# Fitting a minibinder to an Escherichia coli phage tail protein

The binder covers a surface of an Escherichia coli phage tail protein made up of an exposed strand edge, a neighbouring helix and the aromatic side chains between them. It is a 65-residue minibinder that meets this surface with a strand, its first and third helices and several loop residues.

Target sequence: GDGYEQRRPTGLNARLKTFQAVFRVTDEPTRRWLDEFLSWHGGYRAFLWRPPKHNRTVRVVCREWSITDNARYSDFSCMMEQVIR

Starting binder: DETFEIDLSGKDEKIRKLLFEALEELKKDFSKKVRERLFKELMKEADGQEDVKYFIEFVFAMLNQ

Modelled complex:
């Protein structure tokens, strides 16, 4: 114990990971399905998700999703932030 | 920090039909029993299609919250 070092509550400085999942679709019916699903569900609550090629599940919140269209395909993008368990 | 690209261009017609039917059913009845049954049906059809399986898992992870 000395006066030159400051202590703060533990855990408050932890860096939380971010993840982006991009789903590529090439057919209009699936694109419409995704748009309908996301509009209906909303996606604002935390959920447990296992990112591809990871051996564990993380708790994330989808902060933003978007669909980007071009002539040959559409990309659905979900931006997720990890939350503390 | 990580980006995962999941290509659904290879999913078959039956998956597309099942997805359509699942959303319609869930809007009318989104009980746990219905969610579990639909998940099983979709995953069975997606067997051997890893990207489609990840998509289905993602969708149902969101639904179960």
């Amino acid at each position: 114990g000395d006066g030159y070092e400051q202590r703060r509550p533990t855990g408050l400085n932890a860096r939380l990971k971010t993840f982006q999942a991009v789903f590529r679709v090439t057919d209009e019916p699936t694109r419409r399905w995704l748009d309908e699903f996301l509009s209906w569900h909303g996606g604002y609550r935390a959920f447990l998700w296992r990112p591809p090629k990871h051996n564990r599940t993380v708790r994330v919140v989808c902060r933003e999703w978007s669909i980007t269209d071009n002539a040959r395909y559409s990309d659905f993008s979900c931006m997720m932030e990890q939350v503390i368990r | 920090d990580e980006t995962f690209e999941i290509d659904l261009s290879g999913k078959d017609e039956k998956i597309r039909k099942l997805l359509f039917e699942a959303l319609e059913e869930l809007k009318k009845d989104f009980s746990k029993k219905v969610r579990e049954r639909l998940f099983k049906e979709l995953m069975k059809e997606a067997d051997g299609q890893e990207d489609v399986k990840y998509f289905i898992e993602f969708v149902f992870a969101m639904l179960n919250q």

All structures and binding outcomes here come from computation, not from experiment. Each mutant is compared with the parent, meaning the best design so far, and every edit is to the binder.

## 1. What comes of Glu2→Asp + Phe20→Leu + Phe58→Pro?

The mutant ranks far lower. In the parent, Phe58 on the third helix fills a hydrophobic pocket formed by the target's Phe23, Phe47, Trp49, Cys78 and Met80. Proline would probably empty that pocket and distort the helix, but the mutant cannot be placed reliably on the target, so its contacts are unknown.

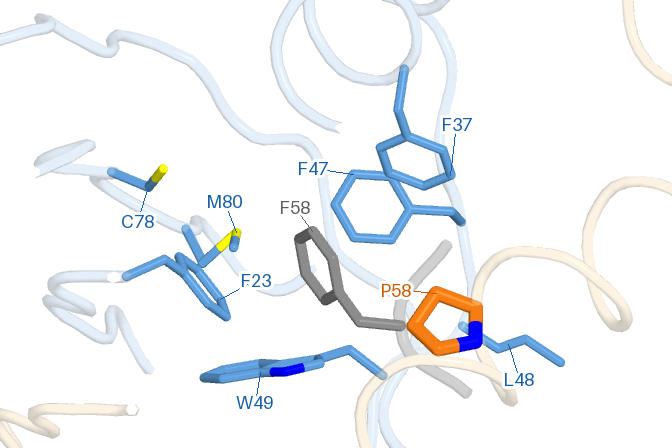
Phe58→Pro near target Phe23, Phe47 and Trp49, with the old side chain gray, the new one orange and target residues blue. Throughout, dashed lines are the polar contacts of just the one model drawn; the text counts only contacts that most of the models share.

## 2. How does Asp1→Gln + Leu23→Phe + Gln65→Asn fare?

It is a poorer predicted binder. Leu23, on the binder's first helix, lies against target Trp33, Glu36, Phe37 and Trp40, whereas the bulkier phenylalanine keeps only Trp33. At the binder's ends, Gln1 loses the backbone hydrogen bonds to target Thr18, and the shorter Asn65 only grazes target Arg45 and Phe47.

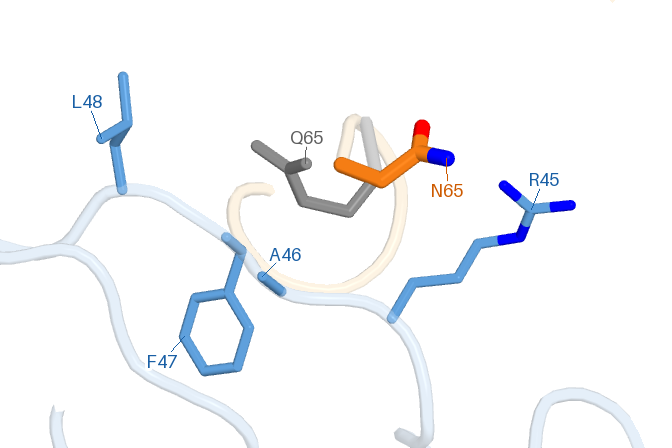
Gln65→Asn beside target Arg45, Ala46 and Phe47.

## 3. Where does Ile6→Leu + Asp7→Pro + Leu8→Glu rank?

Far below the parent. Backbone pairing with target Arg24 disappears, and Glu8 gives up the leucine's hydrophobic contact with target Phe23 and Val25. A proline in the binder's strand and a charge in the following loop plausibly combine to peel this stretch away.

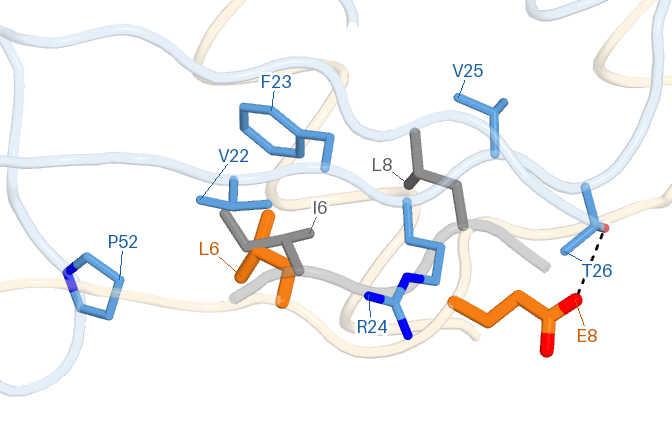
Ile6→Leu and Leu8→Glu along target Val22, Phe23, Arg24 and Val25.

## 4. What does Phe58→Met + Gln65→Phe do?

It lowers the ranking. Methionine stays in the target's pocket and reaches Ala21, but loses Phe47 and Cys78 there. The binder's new terminal Phe65 keeps target Arg45 while also letting go of Phe47, so leaving that ring less covered may be the cost.

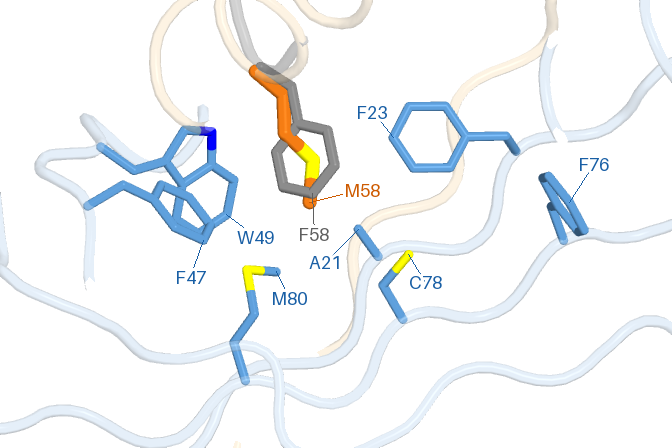
Phe58→Met among target Ala21, Phe23, Phe47 and Trp49.

## 5. How does Lys11→Ala + Phe55→Val compare with the parent?

The result is a poorer predicted binder. Alanine in the binder's loop cannot reproduce the lysine's salt bridge to target Asp27 or its hydrogen bond to Thr30. On the third helix, Val55 still meets target Phe23 and Trp33 but falls short of Leu34. Either edit could be responsible.

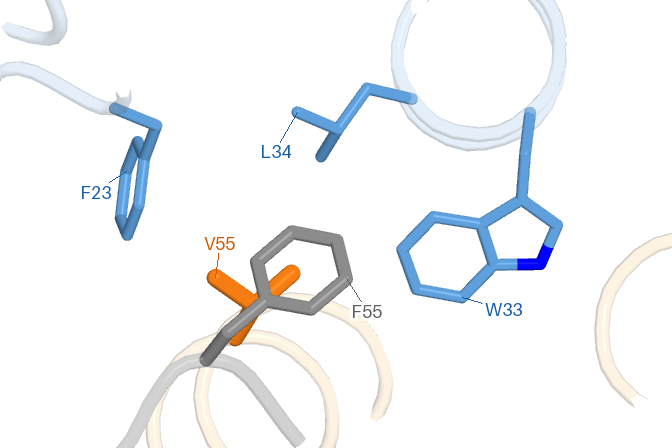
Phe55→Val facing target Phe23, Trp33 and Leu34.

## 6. What happens with Glu2→Ala + Phe4→Met + Leu8→Gly?

The design ranks much lower, and no dependable bound arrangement emerges. In the parent, Glu2 hydrogen-bonds to target His54, Phe4 nestles among target Phe19, Trp49 and Pro52, and Leu8 covers target Phe23 and Val25. Replacing these side chains together probably leaves the binder's strand poorly anchored.

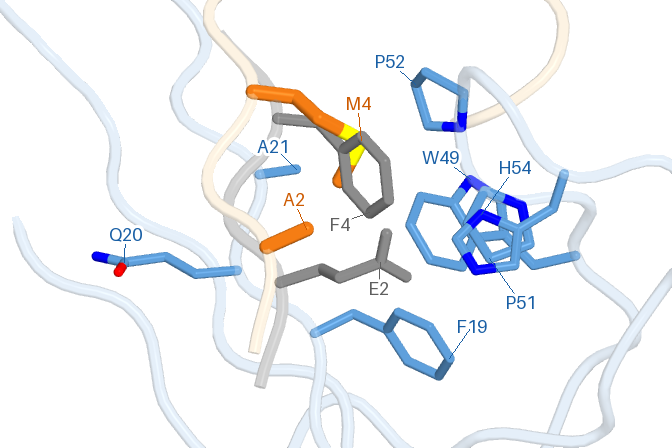
Phe4→Met and Glu2→Ala near target Phe19, Trp49, Pro52 and His54.

## 7. What is the effect of Ile6→Val + Leu63→Ser?

This mutant ranks lower. Val6 preserves the strand's backbone pairing and its contact with target Phe23. Near the end of the third helix, small, polar Ser63 keeps target Phe37 but loses Trp40, the more visible loss, although neither edit is tested alone.

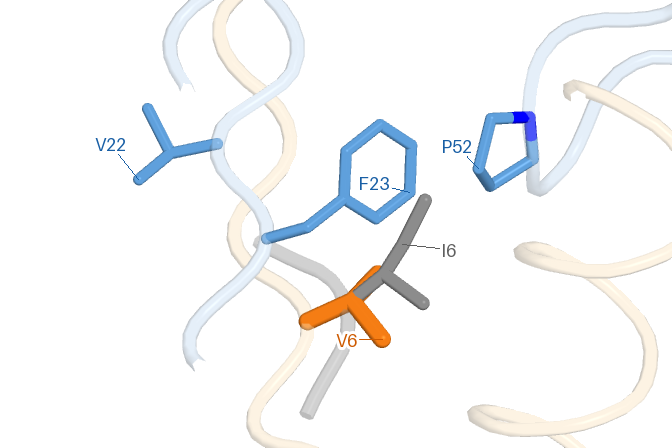
Ile6→Val next to target Val22, Phe23 and Pro52.

## 8. How do Phe55→Val + Leu63→Gln perform together?

They make a far poorer predicted binder. Val55 now reaches only target Phe23, and Gln63 merely brushes target Phe37 and His41. Both edits withdraw hydrophobic surface from the target's helix, which may explain the drop, and binder Lys11 also loses its salt bridge.

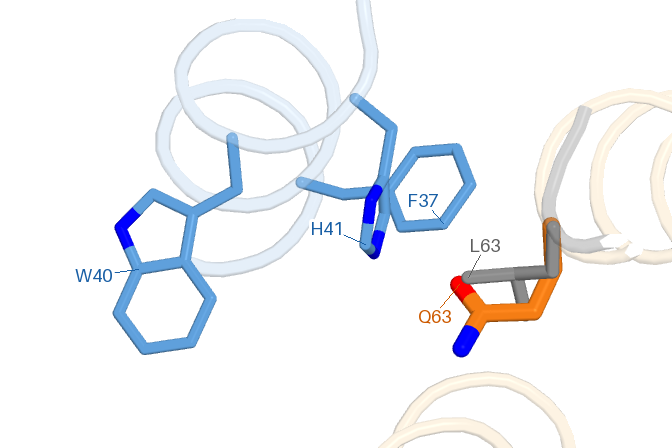
Leu63→Gln beside target Phe37, Trp40 and His41.

## 9. What follows from Thr3→Tyr + Leu19→Val + Phe58→Ile?

A lower ranking. On the binder's strand, Tyr3 gains contact with target Val22 but gives up a hydrogen bond to Gln20. Val19 on the first helix no longer holds target Trp33, and Ile58 occupies the pocket without reaching target Cys78. These losses may add up.

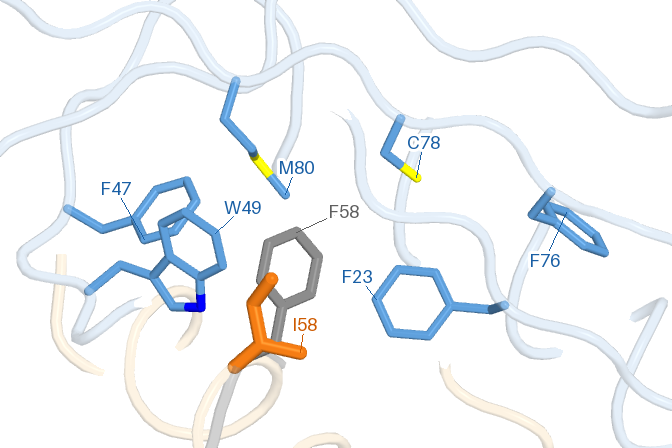
Phe58→Ile among target Phe23, Phe47, Trp49 and Cys78.

## 10. Where does Tyr54→Trp + Ala61→Ile land?

It ranks far lower. Both third-helix positions keep their partners: Trp54 retains target Pro52 and adds Arg50, while Ile61 still rests on target Phe47. These contacts do not explain the result. Losses elsewhere, at target Pro29, Thr30 and Glu36, suggest that the added bulk might shift the binder.

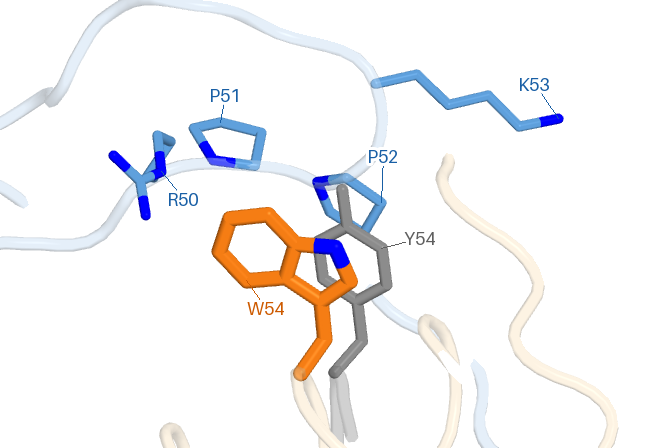
Tyr54→Trp near target Arg50 and Pro52.

## 11. How does Phe4→Val + Phe58→Tyr + Ala61→Tyr turn out?

The mutant is a poorer predicted binder. Val4 maintains the strand pairing but loses target Phe19, Pro51 and His54, as might be expected of a smaller side chain. Tyr58 brings a hydroxyl to the hydrophobic pocket and loses target Cys78, while Tyr61 trades target Phe47 for Leu48 and Trp49.

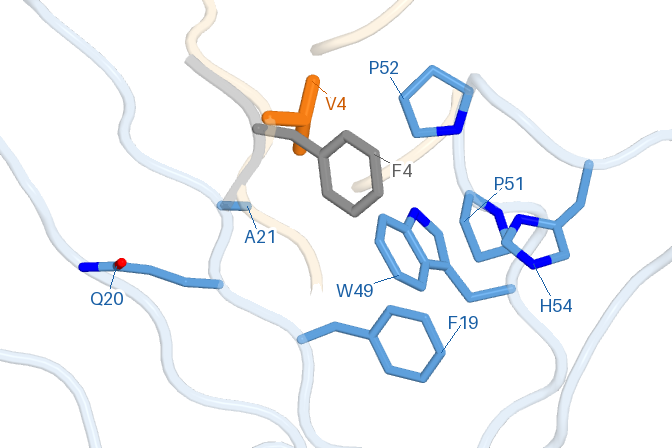
Phe4→Val amid target Phe19, Trp49, Pro51, Pro52 and His54.

## 12. What about Phe4→Tyr + Glu5→Asn?

The ranking is essentially unchanged, and the starting design remains the parent. Tyr4 keeps a ring against target Trp49, Pro51 and Pro52, exchanging Phe19 and His54 for Lys53, which suggests that either aromatic residue fits. Its strand neighbour at position 5 hardly engages the target in either form.

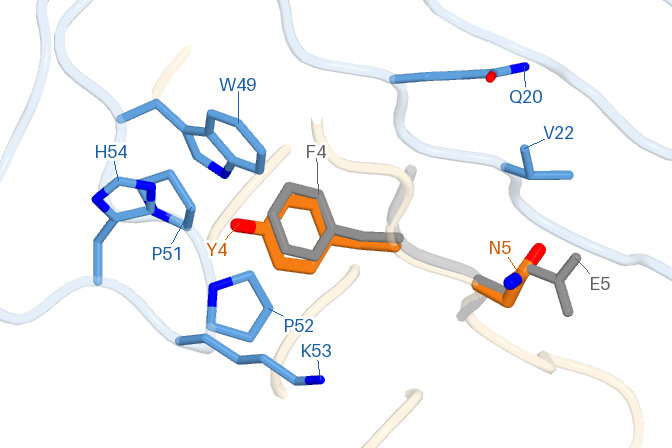
Phe4→Tyr and Glu5→Asn with target Val22, Trp49, Pro52 and Lys53.

## 13. What comes of Phe20→Lys + Leu26→Ile + Phe55→Leu?

This is a better predicted binder, and it becomes the parent. The edited positions do not show why: on the first helix, Lys20 skims target Trp33 as phenylalanine did and Ile26 slips off target Trp40, while Leu55 keeps only target Phe23. Elsewhere, binder Asp12 gains hydrogen bonds to target Thr26 as binder Lys11 releases target Asp27 and Thr30, so a rearranged loop may contribute.

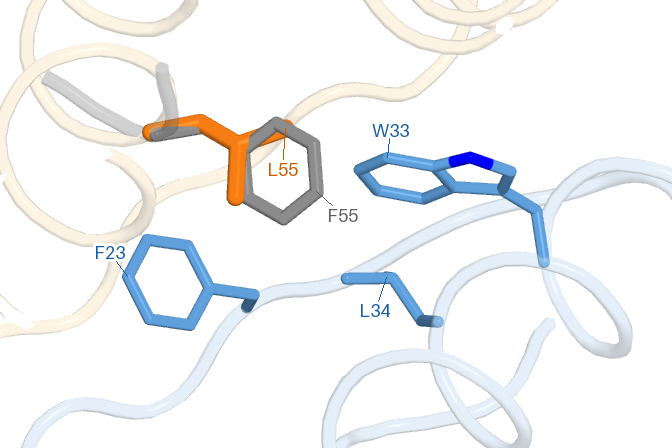
Phe55→Leu facing target Phe23, Trp33 and Leu34.

## 14. How does Arg16→His + Leu63→Tyr fare?

It ranks far below the new parent. There, Arg16 on the first helix forms a salt bridge with target Asp27 and leans on Pro29 and Thr30. The shorter, mostly neutral histidine offers only hydrogen bonds, and binder Asp12 loses target Thr26. Tyr63 adds contact with target Trp40, so the weakened polar network seems the likelier cause.

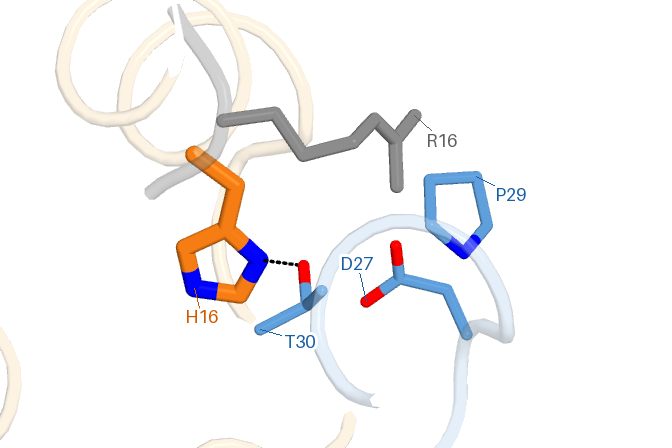
Arg16→His near target Asp27, Pro29 and Thr30.

## 15. What does Glu2→Lys + Ile6→His + Glu57→Ser do?

It yields a much poorer predicted binder. Lys2 loses the backbone pairing with target Thr18 and Gln20, along with the hydrogen bond to His54. Ser57, on the third helix, forfeits a salt bridge to target Arg50. His6 keeps the isoleucine's contacts, though its polar ring may suit target Phe23 less well.

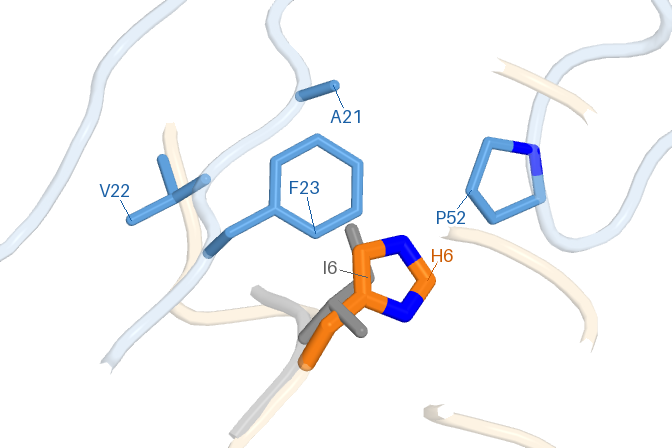
Ile6→His beside target Ala21, Val22, Phe23 and Pro52.

## 16. Where does Ile6→Ala + Phe58→Val rank?

Much lower than the parent. Ala6 still pairs with the target's strand, but Val58 reaches only target Phe23 and Trp49, leaving Phe47, Cys78 and Met80. Binder Tyr54 picks up contacts nearby, yet shrinking both side chains probably leaves the centre of the interface underfilled.

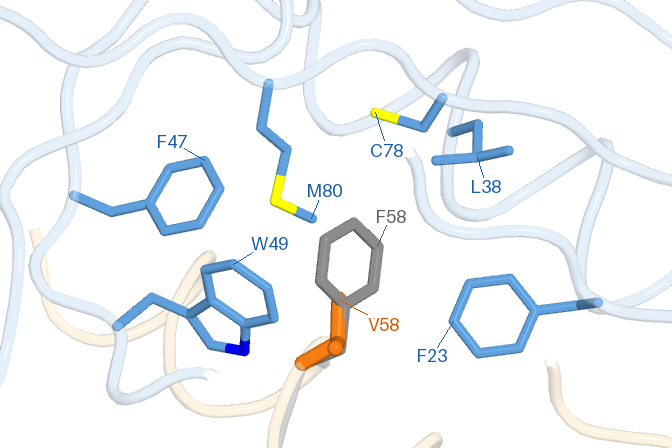
Phe58→Val among target Phe23, Phe47, Trp49, Cys78 and Met80.

## 17. What happens with Asp12→Thr + Leu23→Ile?

The mutant ranks higher, and both edits are carried forward. In the binder's loop, Asp12 sits close to the like charge of target Asp27; neutral threonine hydrogen-bonds to that residue and to target Thr30, plausibly easing repulsion. Ile23 meets target Phe37 and Trp40, where the parent's leucine meets only Trp33. Either change could account for the gain.

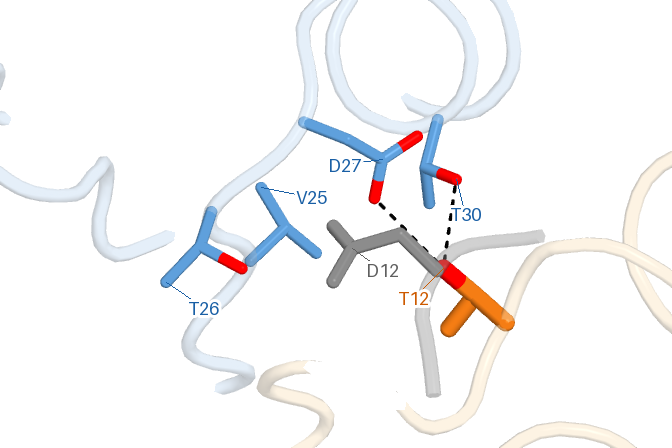
Asp12→Thr next to target Thr26, Asp27 and Thr30.

## 18. How does Phe4→Asn + Thr12→Arg + Arg16→Tyr compare with the parent?

It is a far poorer predicted binder. Polar Asn4 keeps the backbone pairing, but its side chain touches only target Pro52, probably leaving a hydrophobic patch uncovered. Arg12 loses the threonine's hydrogen bonds, and Tyr16 retains target Thr30 without Pro29 or Trp33.

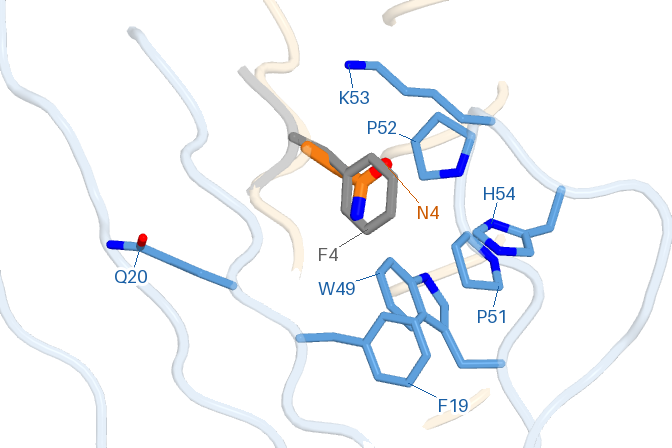
Phe4→Asn amid target Phe19, Trp49, Pro52 and His54.

## 19. What is the effect of Asp7→Asn + Ile23→Leu?

The design ranks higher and becomes the parent. The restored Leu23 spans target Trp33, Glu36, Phe37 and Trp40, while Asn7 on the strand, like the aspartate, only grazes target Arg24. Binder Lys11 takes over from Thr12 in holding target Asp27 and Thr30. The leucine's wider reach may help, but the reverse swap is also part of a higher-ranked mutant, so it cannot take the credit alone.

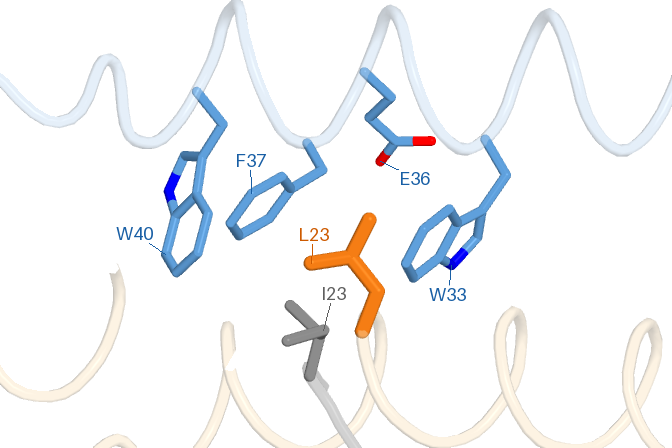
Ile23→Leu against target Trp33, Glu36, Phe37 and Trp40.

## Which design ranks highest overall?

Mutant 19 does, and it is a far better predicted binder than the start. It carries Asp7→Asn + Asp12→Thr + Phe20→Lys + Leu26→Ile + Phe55→Leu, and its interface is modelled with confidence.

Final binder: DETFEINLSGKTEKIRKLLKEALEEIKKDFSKKVRERLFKELMKEADGQEDVKYLIEFVFAMLNQ

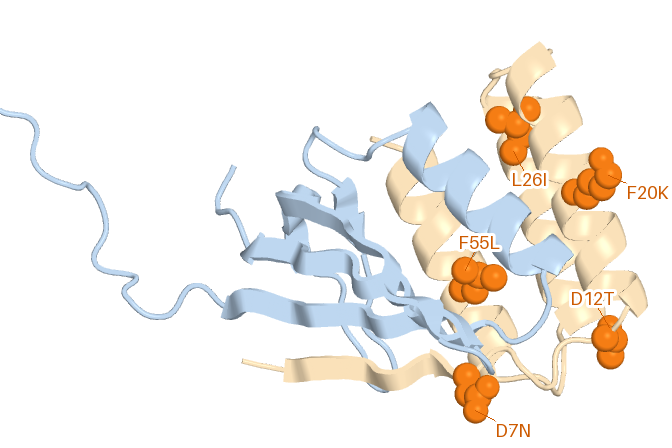
The whole final complex, with the target pale blue, the binder pale orange and side chains that differ from the start as orange spheres.

## What does this target want from a binder?

Every mutant combines edits, so preferences at single positions are inferences. The predictions favor a binder strand paired with the target's backbone from Thr18 to Arg24, supported by Glu2, an aromatic ring at position 4 and hydrophobic Ile6 and Leu8. They also favor binder Phe58 in the pocket around target Phe23, Phe47 and Trp49, since every mutant replacing it ranks lower.

Against the target's helix, the favored binder side chains are aliphatic: leucine at 19, 55 and 63, and leucine or isoleucine at 23. Near target Asp27, the predictions favor positive Lys11 and Arg16 with neutral Thr12 on the binder, while binder Glu57 complements target Arg50.

They disfavor proline in the binder's strand or third helix, small or polar replacements for its hydrophobic anchors, and added bulk at positions 54 and 61 together.